# A nanobody against a ketosteroid isomerase-like protein

Our target was a ketosteroid isomerase-like protein from Actinomycetes.

Target sequence: MTIRTERHDDSTDPAPLGEDPALLIDAAVELFNARDTAGLGLLYHPEAVMVPAPGMPMTGEQRIGALAHLISLGLRMRAEVRQVYRGGDTALLLVEWSLRGDGPGGEPMDMSGTATDVARRGPDGRWRYAVDNPFGTDSPPAP

Starting nanobody, numbered sequentially along the chain: DVQLVESGGGLVQPGGSLRLSCAASESLSRSFGTAWYRQGPGEQRELVAVIFPEDYIAYADSVKGRFTISRDNAKNMVYLLMSNLRPEDTAVYYCNRPGKGPWGQGTQVTVSS

The predicted pose of the binder on its target:
Amino acid sequence: MTIRTERHDDSTDPAPLGEDPALLIDAAVELFNARDTAGLGLLYHPEAVMVPAPGMPMTGEQRIGALAHLISLGLRMRAEVRQVYRGGDTALLLVEWSLRGDGPGGEPMDMSGTATDVARRGPDGRWRYAVDNPFGTDSPPAP
Amino acid sequence: DVQLVESGGGLVQPGGSLRLSCAASESLSRSFGTAWYRQGPGEQRELVAVIFPEDYIAYADSVKGRFTISRDNAKNMVYLLMSNLRPEDTAVYYCNRPGKGPWGQGTQVTVSS
Repeated sequence: MTIRTERHDDSTDPAPLGEDPALLIDAAVELFNARDTAGLGLLYHPEAVMVPAPGMPMTGEQRIGALAHLISLGLRMRAEVRQVYRGGDTALLLVEWSLRGDGPGGEPMDMSGTATDVARRGPDGRWRYAVDNPFGTDSPPAP
Repeated sequence: DVQLVESGGGLVQPGGSLRLSCAASESLSRSFGTAWYRQGPGEQRELVAVIFPEDYIAYADSVKGRFTISRDNAKNMVYLLMSNLRPEDTAVYYCNRPGKGPWGQGTQVTVSS
């Protein structure tokens, strides 16, 4: 017996359905600012890599833990997608982002960067991170 | 505008130890984290260790168990204690905030018999 199901909007899955990979960034910002660690985790493919510092890729449980740690700092994220380069079910997103707020010690924290993220549309028709690379632009070379 | 200055490099025999220092011109509490990178002869710069807020720490596999990163917020210092040094650890070492430039001059570590 062949079961044919059309993919429908699942209100418990925050990963955006459809044709616009930039909506992934909007979902990420919303869930990050809501401190919704589980929801934010659904925005990543299981094999996704996150690079929280240039040269330090993290996958699996290490990625999950690093993301939870970042949320625990209590900062507010803003992000703006500057450019989208889509080839089929793969998209490169250039995203200006910032994290601001009072950290756990009460001192102001203000961090920003330009991410080079890769989104991939999965078989469920939803866009998720394949690569979350918040510092994608390199630092200038040493003199 | 935070400036980071590396120091503490030198010539050391295999198996020896060095402590590198990263001095910040102002408080590091506003930054996301501080990392040590190194660049050996003819190599690309590679991350060695990073310390994030609340002492969330990660190391490159090549240095785990031998190097220790730490931070002293009162002194605006980040340290890299390098133990059991090997010739392959020979490099110019730089500290930087992840994704931020410019890079400093670095501090040379040479491991040679």

The structures and binding effects were all computed rather than measured, so any of them could be mistaken.

## The binding loops and the target's nonpolar side chains

We began with Pro53Tyr/Pro98Gly, and following these swaps, predicted binding was greatly reduced. In the starting binder, Pro53 of CDR2 lay against target Leu73 and Met109, with its backbone hydrogen-bonded to target His69. Pro98, in CDR3, rested on target Ala53 and Phe135. The candidate could not be placed reliably, so we had no new contacts to inspect. Proline restrains a backbone, and losing both may have loosened the loops. The starting design remained our parent sequence, the one on which further swaps were made.

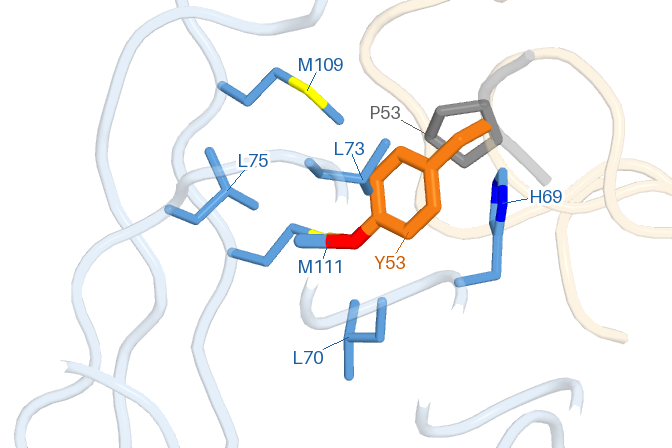
Pro53Tyr is shown with the old side chain in gray, the new one in orange, and target residues including His69, Leu73 and Met109 in blue. Throughout, dashed lines are the polar contacts of just the one model drawn; only those that persist from model to model count as bonds in the text.

The predicted effect of Arg30Gly/Phe32Tyr/Pro53Leu on binding was detrimental. In CDR1, position 30 only grazed the target before and after. Tyr32 kept the phenylalanine's contacts with target Met111 and Phe135, left Leu70, and hydrogen-bonded to the backbone of target Pro52. Binder Leu53 retained the bond to target His69 and traded Met109 for Leu70. Other CDR2 residues even gained contacts, so the contacts did not readily explain the loss.

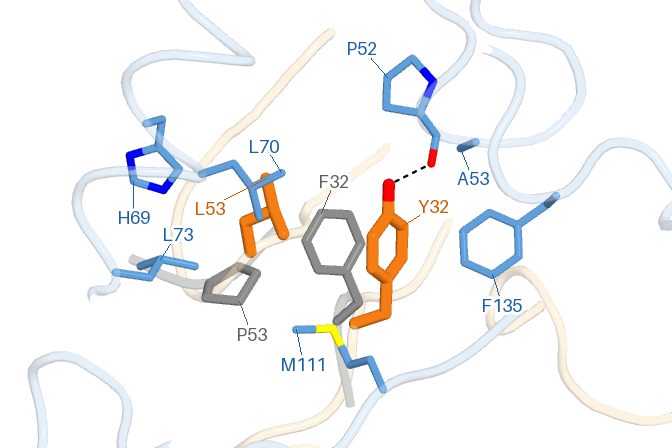
Phe32Tyr and Pro53Leu appear with target Pro52, His69, Leu70, Met111 and Phe135.

Swapped into the parent sequence, Ser31Arg/Ala58Met severely impaired modelled binding. Arg31, like the serine before it, only skimmed the target strand around Met109 and Met111. In CDR2, the longer side chain at 58 kept alanine's contact with target Met56 and reached the target's own Met58. Elsewhere, binder Arg30 and Lys100 picked up target Glu107 and Asp138. Here too, added contacts came with a poorer prediction and left it unexplained.

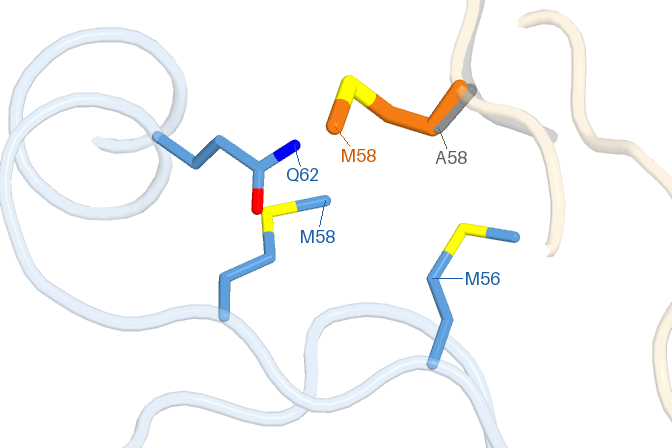
Ala58Met is drawn beside target Met56, Met58 and Gln62.

Our model estimated that Ser27Ile/Phe52Ile/Ala58Gly sharply diminished binding. Ser27, in CDR1, had no lasting contact to lose, but binder Phe52 had leaned on target Pro52, and Ala58 on target Met56. No dependable complex emerged. Aromatic rings often sit well against proline, and glycine lacks even alanine's methyl group, so the CDR2 swaps may have removed useful nonpolar surface.

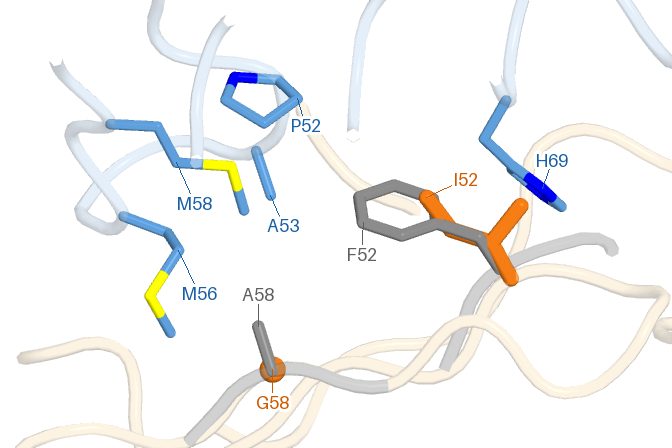
Phe52Ile and Ala58Gly are laid onto the parent's pose, near target Pro52, Ala53, Met56 and Met58.

We evaluated Phe32Trp/Ala58Ile/Pro98His, and this candidate was predicted to bind far more weakly than the parent sequence. Each new side chain kept the old partners and added to them: Trp32 reached target Leu99, Ile58 target Met58, and His98 target Pro54. Meanwhile, Leu47 in the binder's framework lost touch with target Gly55. The extra bulk may have disturbed the fit, although we could not assign that to any one swap.

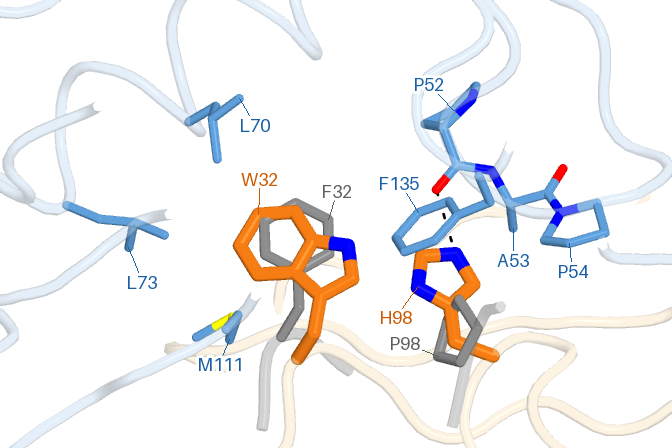
Phe32Trp and Pro98His are shown among target Ala53, Pro54, Leu70, Met111 and Phe135.

## The target's Pro52 loop and His69 helix

Relative to the parent sequence, Phe52Leu/Gly99Ser was expected to be highly detrimental to binding. Leucine removed the aromatic ring that had met target Pro52, while serine added a side chain where Gly99, in CDR3, had just brushed target Pro54 and Phe135. The candidate's position was uncertain. Either the ring or glycine's backbone freedom could have been the important loss.

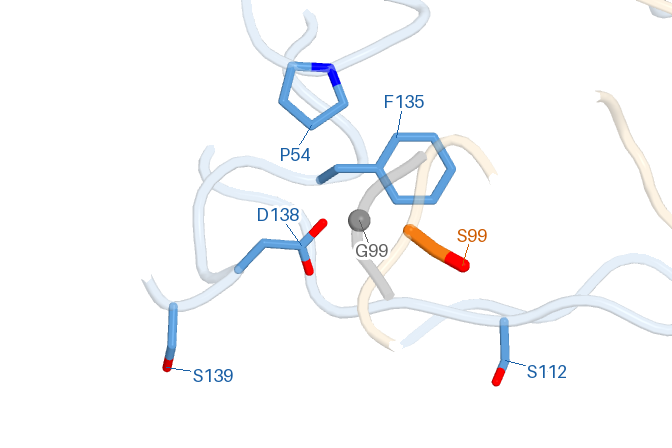
Gly99Ser appears with target Pro54, Ser112, Phe135 and Asp138.

Following Phe52Val/Tyr59Trp/Pro98Ile, computed binding fell steeply. Valine put a short, branched side chain in place of the ring facing target Pro52. Binder Tyr59 had only a glancing contact with target Met56, and Pro98 had sat on target Ala53 and Phe135. With no trustworthy structure, we could not separate these effects, but another aliphatic residue at 52 had accompanied a large loss.

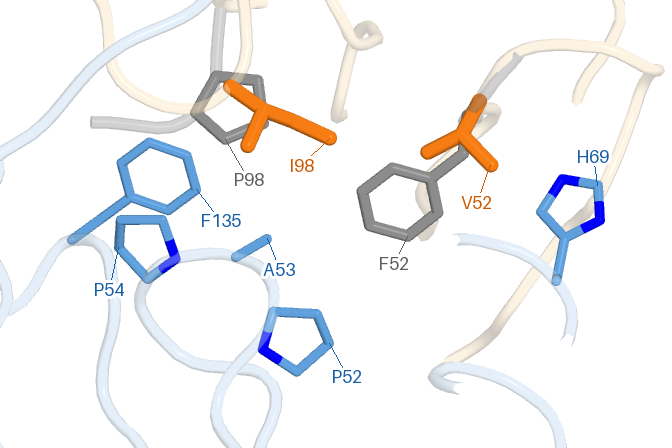
Pro98Ile and Phe52Val are drawn with target Pro52, Ala53, Pro54 and Phe135.

The modelled effect of Ser29Ile/Glu54Tyr/Tyr56Thr on binding was strongly unfavorable. Binder Ser29 had touched target Glu107, and Glu54 target Pro104. Tyr56, in CDR2, had lain along the target helix at Ala66 and His69, hydrogen-bonding to the Ala66 backbone. The candidate found no convincing placement. Threonine also carries a hydroxyl, but it was probably too short to stand in for tyrosine.

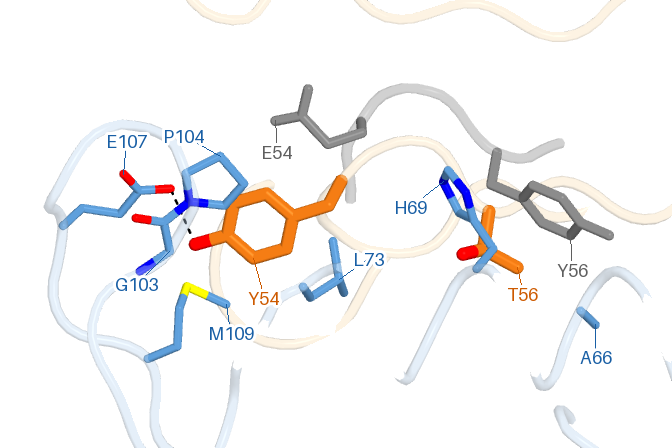
Glu54Tyr and Tyr56Thr are shown with target Ala66, His69, Leu73 and Pro104.

Introduced into the parent sequence, Arg30Met/Phe52Trp/Pro98Ile boosted predicted binding. Trp52 kept the contact with target Pro52 and extended to target Met58, as a broader ring could. Ile98 took over proline's contacts with target Ala53 and Phe135, while Met30 gave up arginine's faint contacts and made no steady ones.

Pro98Ile had now appeared in both a loss and a gain, so its company mattered. Tryptophan's wider reach was a plausible explanation, though it was not tested alone. All three swaps were carried into the new parent sequence.

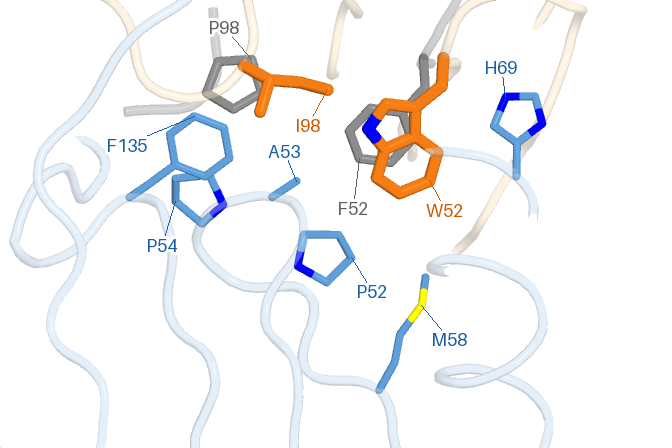
Pro98Ile and Phe52Trp appear beside target Pro52, Ala53, Met58 and Phe135.

Our model estimated that Val50Tyr/Tyr56Ser greatly diminished binding. In this parent, Tyr56 rested on target Gly65, Ala66 and His69 and hydrogen-bonded to the helix backbone, while Val50, also in CDR2, lightly touched target Ala53 and Met56. The new arrangement was unresolved. Serine presumably could not cover the helix, and a tyrosine at 50 may have crowded the target loop.

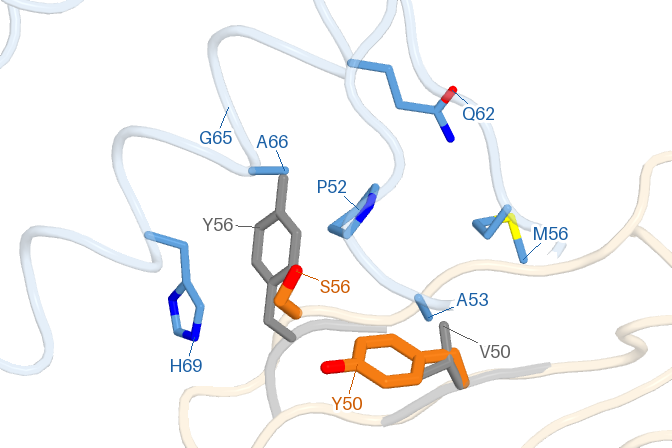
Tyr56Ser and Val50Tyr are overlaid on the parent's pose, with target Ala53, Met56, Gly65, Ala66 and His69.

We next evaluated Ala58Ser/Ile98Ser, which was predicted to bind much more weakly than the parent sequence. Both positions had faced nonpolar target side chains, Met56 for the alanine and Ala53 and Phe135 for the isoleucine. We obtained no reliable complex. Burying a hydroxyl without a hydrogen-bond partner is costly, which may have made serine a poor match for these surfaces.

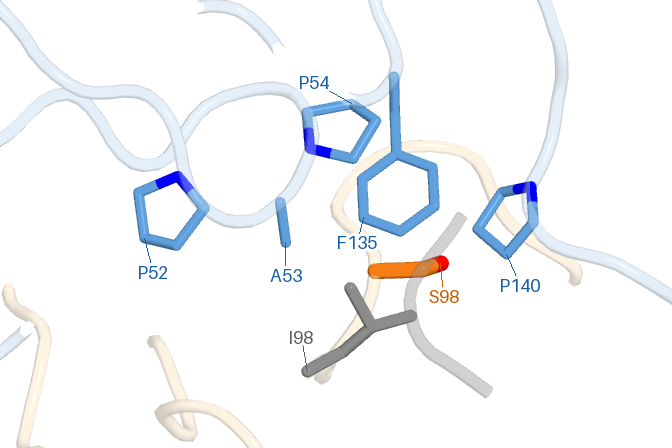
Ile98Ser is drawn among target Ala53, Pro54, Phe135 and Pro140.

## The target's Met111 strand and the surface facing CDR2

Phe32Tyr/Ile98Val was expected to be beneficial for binding, relative to the parent sequence. Binder Phe32 had touched target Leu70, Leu99 and Met111. Tyr32 left the leucines, sat against target Met111 and Phe135, and hydrogen-bonded to the backbone of target Ser112. The smaller Val98 still met target Ala53 and Phe135, and binder Trp52 now reached Ala53 as well.

A ring with a polar tip plausibly suited this mix of nonpolar side chains and accessible backbone. But Tyr32 had earlier bonded elsewhere in a losing candidate, so any benefit seemed to depend on its neighbors. Both swaps went forward into the parent sequence.

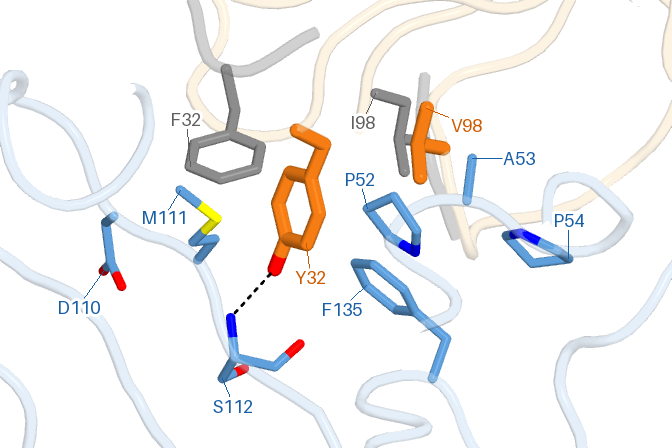
Phe32Tyr and Ile98Val are shown with target Ala53, Met111, Ser112 and Phe135.

Following Ser29Phe/Trp52Phe, modelled binding was reduced. Phe29 reached target Glu107, whereas serine had no steady partner in this parent. At binder position 52, the smaller ring kept target Pro52 but lost Ala53 and Met58. CDR1 changed too: Ser31 let go of target Met109, and Tyr32 gained target Leu70 while losing its bond to Ser112. This supported a role for tryptophan, although the swap at 29 could also have unsettled the loop.

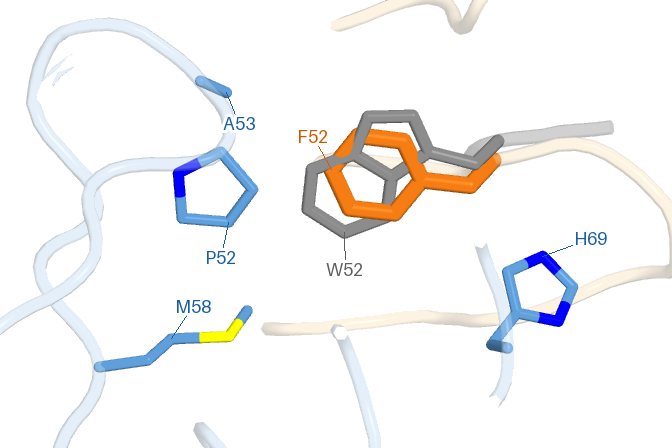
Trp52Phe appears with target Pro52, Ala53, Met58 and His69.

The computed effect of Ser31Ala/Tyr56Val/Tyr59Val on binding was severely detrimental. In the parent, Ser31 nestled against target Met109, Asp110 and Met111 and hydrogen-bonded to the Asp110 backbone. Tyr56 bonded to the backbone of target Ala66, while Tyr59 scarcely reached target Met56. The candidate could not be positioned with confidence. Neither alanine nor valine has a hydrogen-bonding side chain, so the hold on both strand and helix may have suffered.

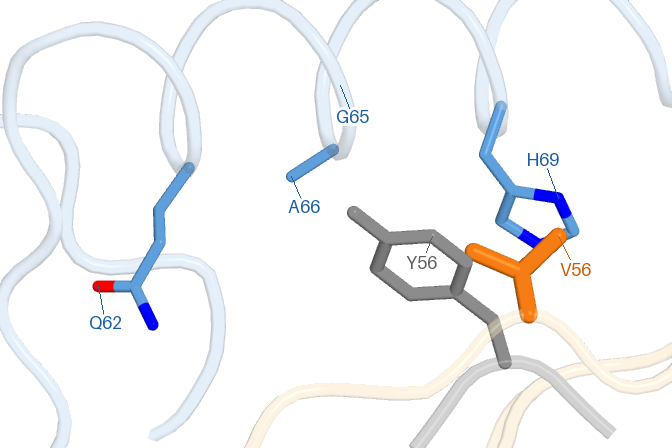
Tyr56Val is drawn alongside target Gln62, Gly65, Ala66 and His69.

Swapped into the parent sequence, Tyr32Asp/Glu54Ile badly impaired predicted binding. Aspartate put a short, charged group where the binder's ring had met target Met111 and Phe135, and it probably could not reach Ser112. Isoleucine replaced a glutamate that had lain against target Leu73 and Pro104. No clear binding geometry emerged, so a mismatch between charge and nonpolar surface remained only an inference.

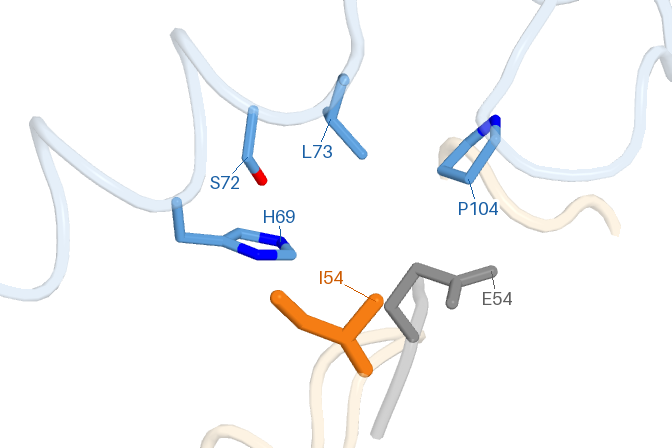
Glu54Ile is shown near target His69, Ser72, Leu73 and Pro104.

## Around target Ala53, Met56 and Phe135

By our model's estimate, Trp52Leu/Val98Asn diminished binding by a wide margin. Binder Trp52 had spanned target Pro52, Ala53 and Met58, and Val98 had covered target Ala53 and Phe135. The new contacts could not be established. Leucine lacks a broad, flat face and asparagine is polar, so both may have matched this nonpolar patch poorly, in line with the earlier candidates carrying Leu52 or Ser98.

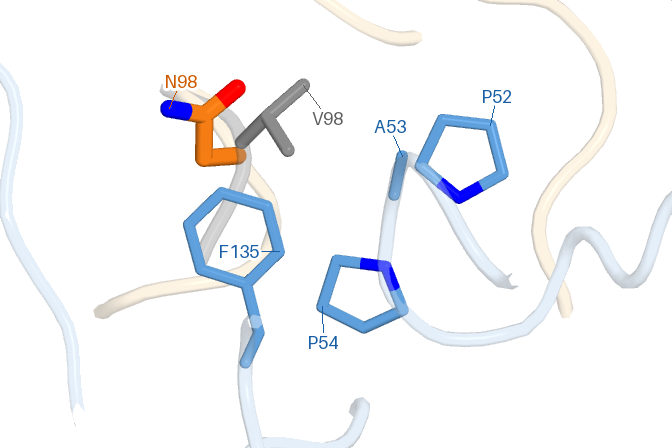
Val98Asn appears among target Pro52, Ala53, Pro54 and Phe135.

Compared with the parent sequence, Ser29Tyr/Ser31Gly/Gly99Leu was expected to be very harmful to binding. Binder Ser29 had no regular partner, but glycine at 31 removed the side chain lying along the target strand at Asp110. Leucine added bulk where Gly99 had skirted target Pro54, Phe135 and Asp138. Lost strand contact and crowding were both possible, and the predicted complex was too uncertain to distinguish them.

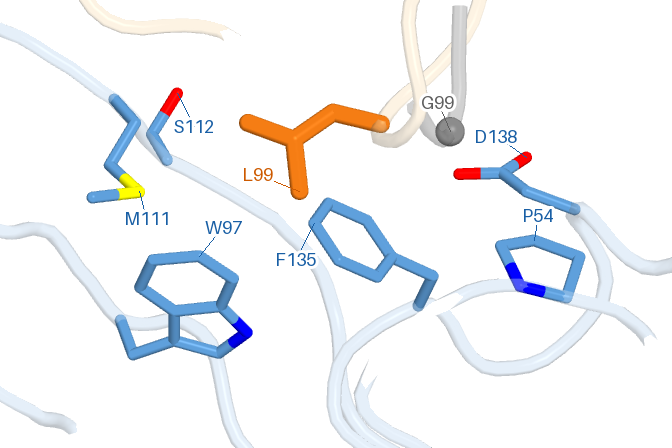
Gly99Leu is laid onto the parent's pose, near target Pro54, Ser112, Phe135 and Asp138.

We evaluated Tyr32Gly/Val50Glu/Ala58Gln, and its computed binding was far weaker than that of the parent sequence. Glycine removed the ring that had met target Met111 and Phe135, along with its hydroxyl. The other swaps brought a charge and an amide to positions near target Met56. There was no credible placement to examine, but all three changes plausibly worked against nonpolar packing, and none was kept.

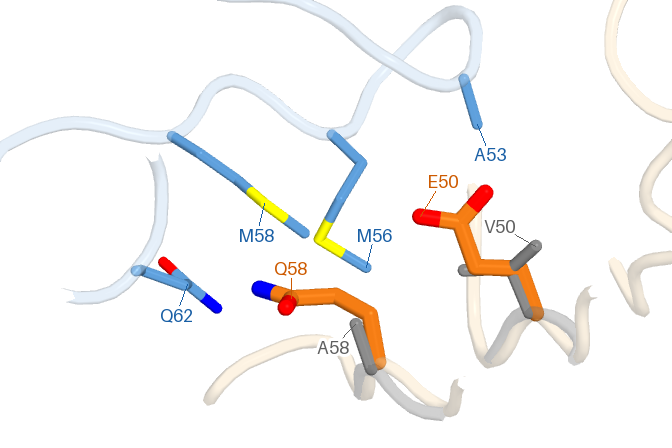
Ala58Gln and Val50Glu are superimposed on the parent's pose, with target Ala53, Met56, Met58 and Gln62.

## The interface as a whole

The best predicted design was the candidate that introduced Phe32Tyr/Ile98Val. Relative to the start, it carried Arg30Met/Phe32Tyr/Phe52Trp/Pro98Val, and its interface was modelled with confidence.

Its sequence was: DVQLVESGGGLVQPGGSLRLSCAASESLSMSYGTAWYRQGPGEQRELVAVIWPEDYIAYADSVKGRFTISRDNAKNMVYLLMSNLRPEDTAVYYCNRVGKGPWGQGTQVTVSS

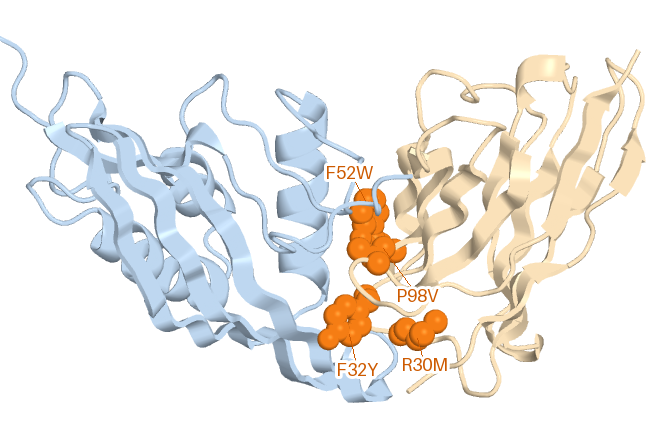
The whole final complex is shown with the target in pale blue, the binder in pale orange, and the side chains that differ from the start as orange spheres.

So what did this target want from a binder? The predictions favored aromatic rings against its nonpolar side chains, together with hydrogen bonds to its backbone. That meant tryptophan at binder position 52, across target Pro52, Ala53 and Met58, and a compact nonpolar residue such as valine at 98, against target Ala53 and Phe135. With those in place, they favored tyrosine at 32 and serine at 31 along the target strand, and tyrosine at 56 on the helix.

The favored design also kept Pro53 and Glu54 by target Leu73, and a small alanine at 58 against target Met56. Its framework took part as well, with Tyr37 bonding to the backbone of target Pro54, Leu47 meeting target Gly55 and Met56, and Gln44, Arg45 and Trp103 touching the target's proline-rich tail.

The predictions went against candidates that lost the ring at 32, 52 or 56, put glycine or a polar residue at 98, enlarged Val50 or Gly99, or replaced Pro53 or Ala58. Because the swaps always came in groups, these were preferences inferred across candidates, and extra contacts alone never guaranteed better predicted binding.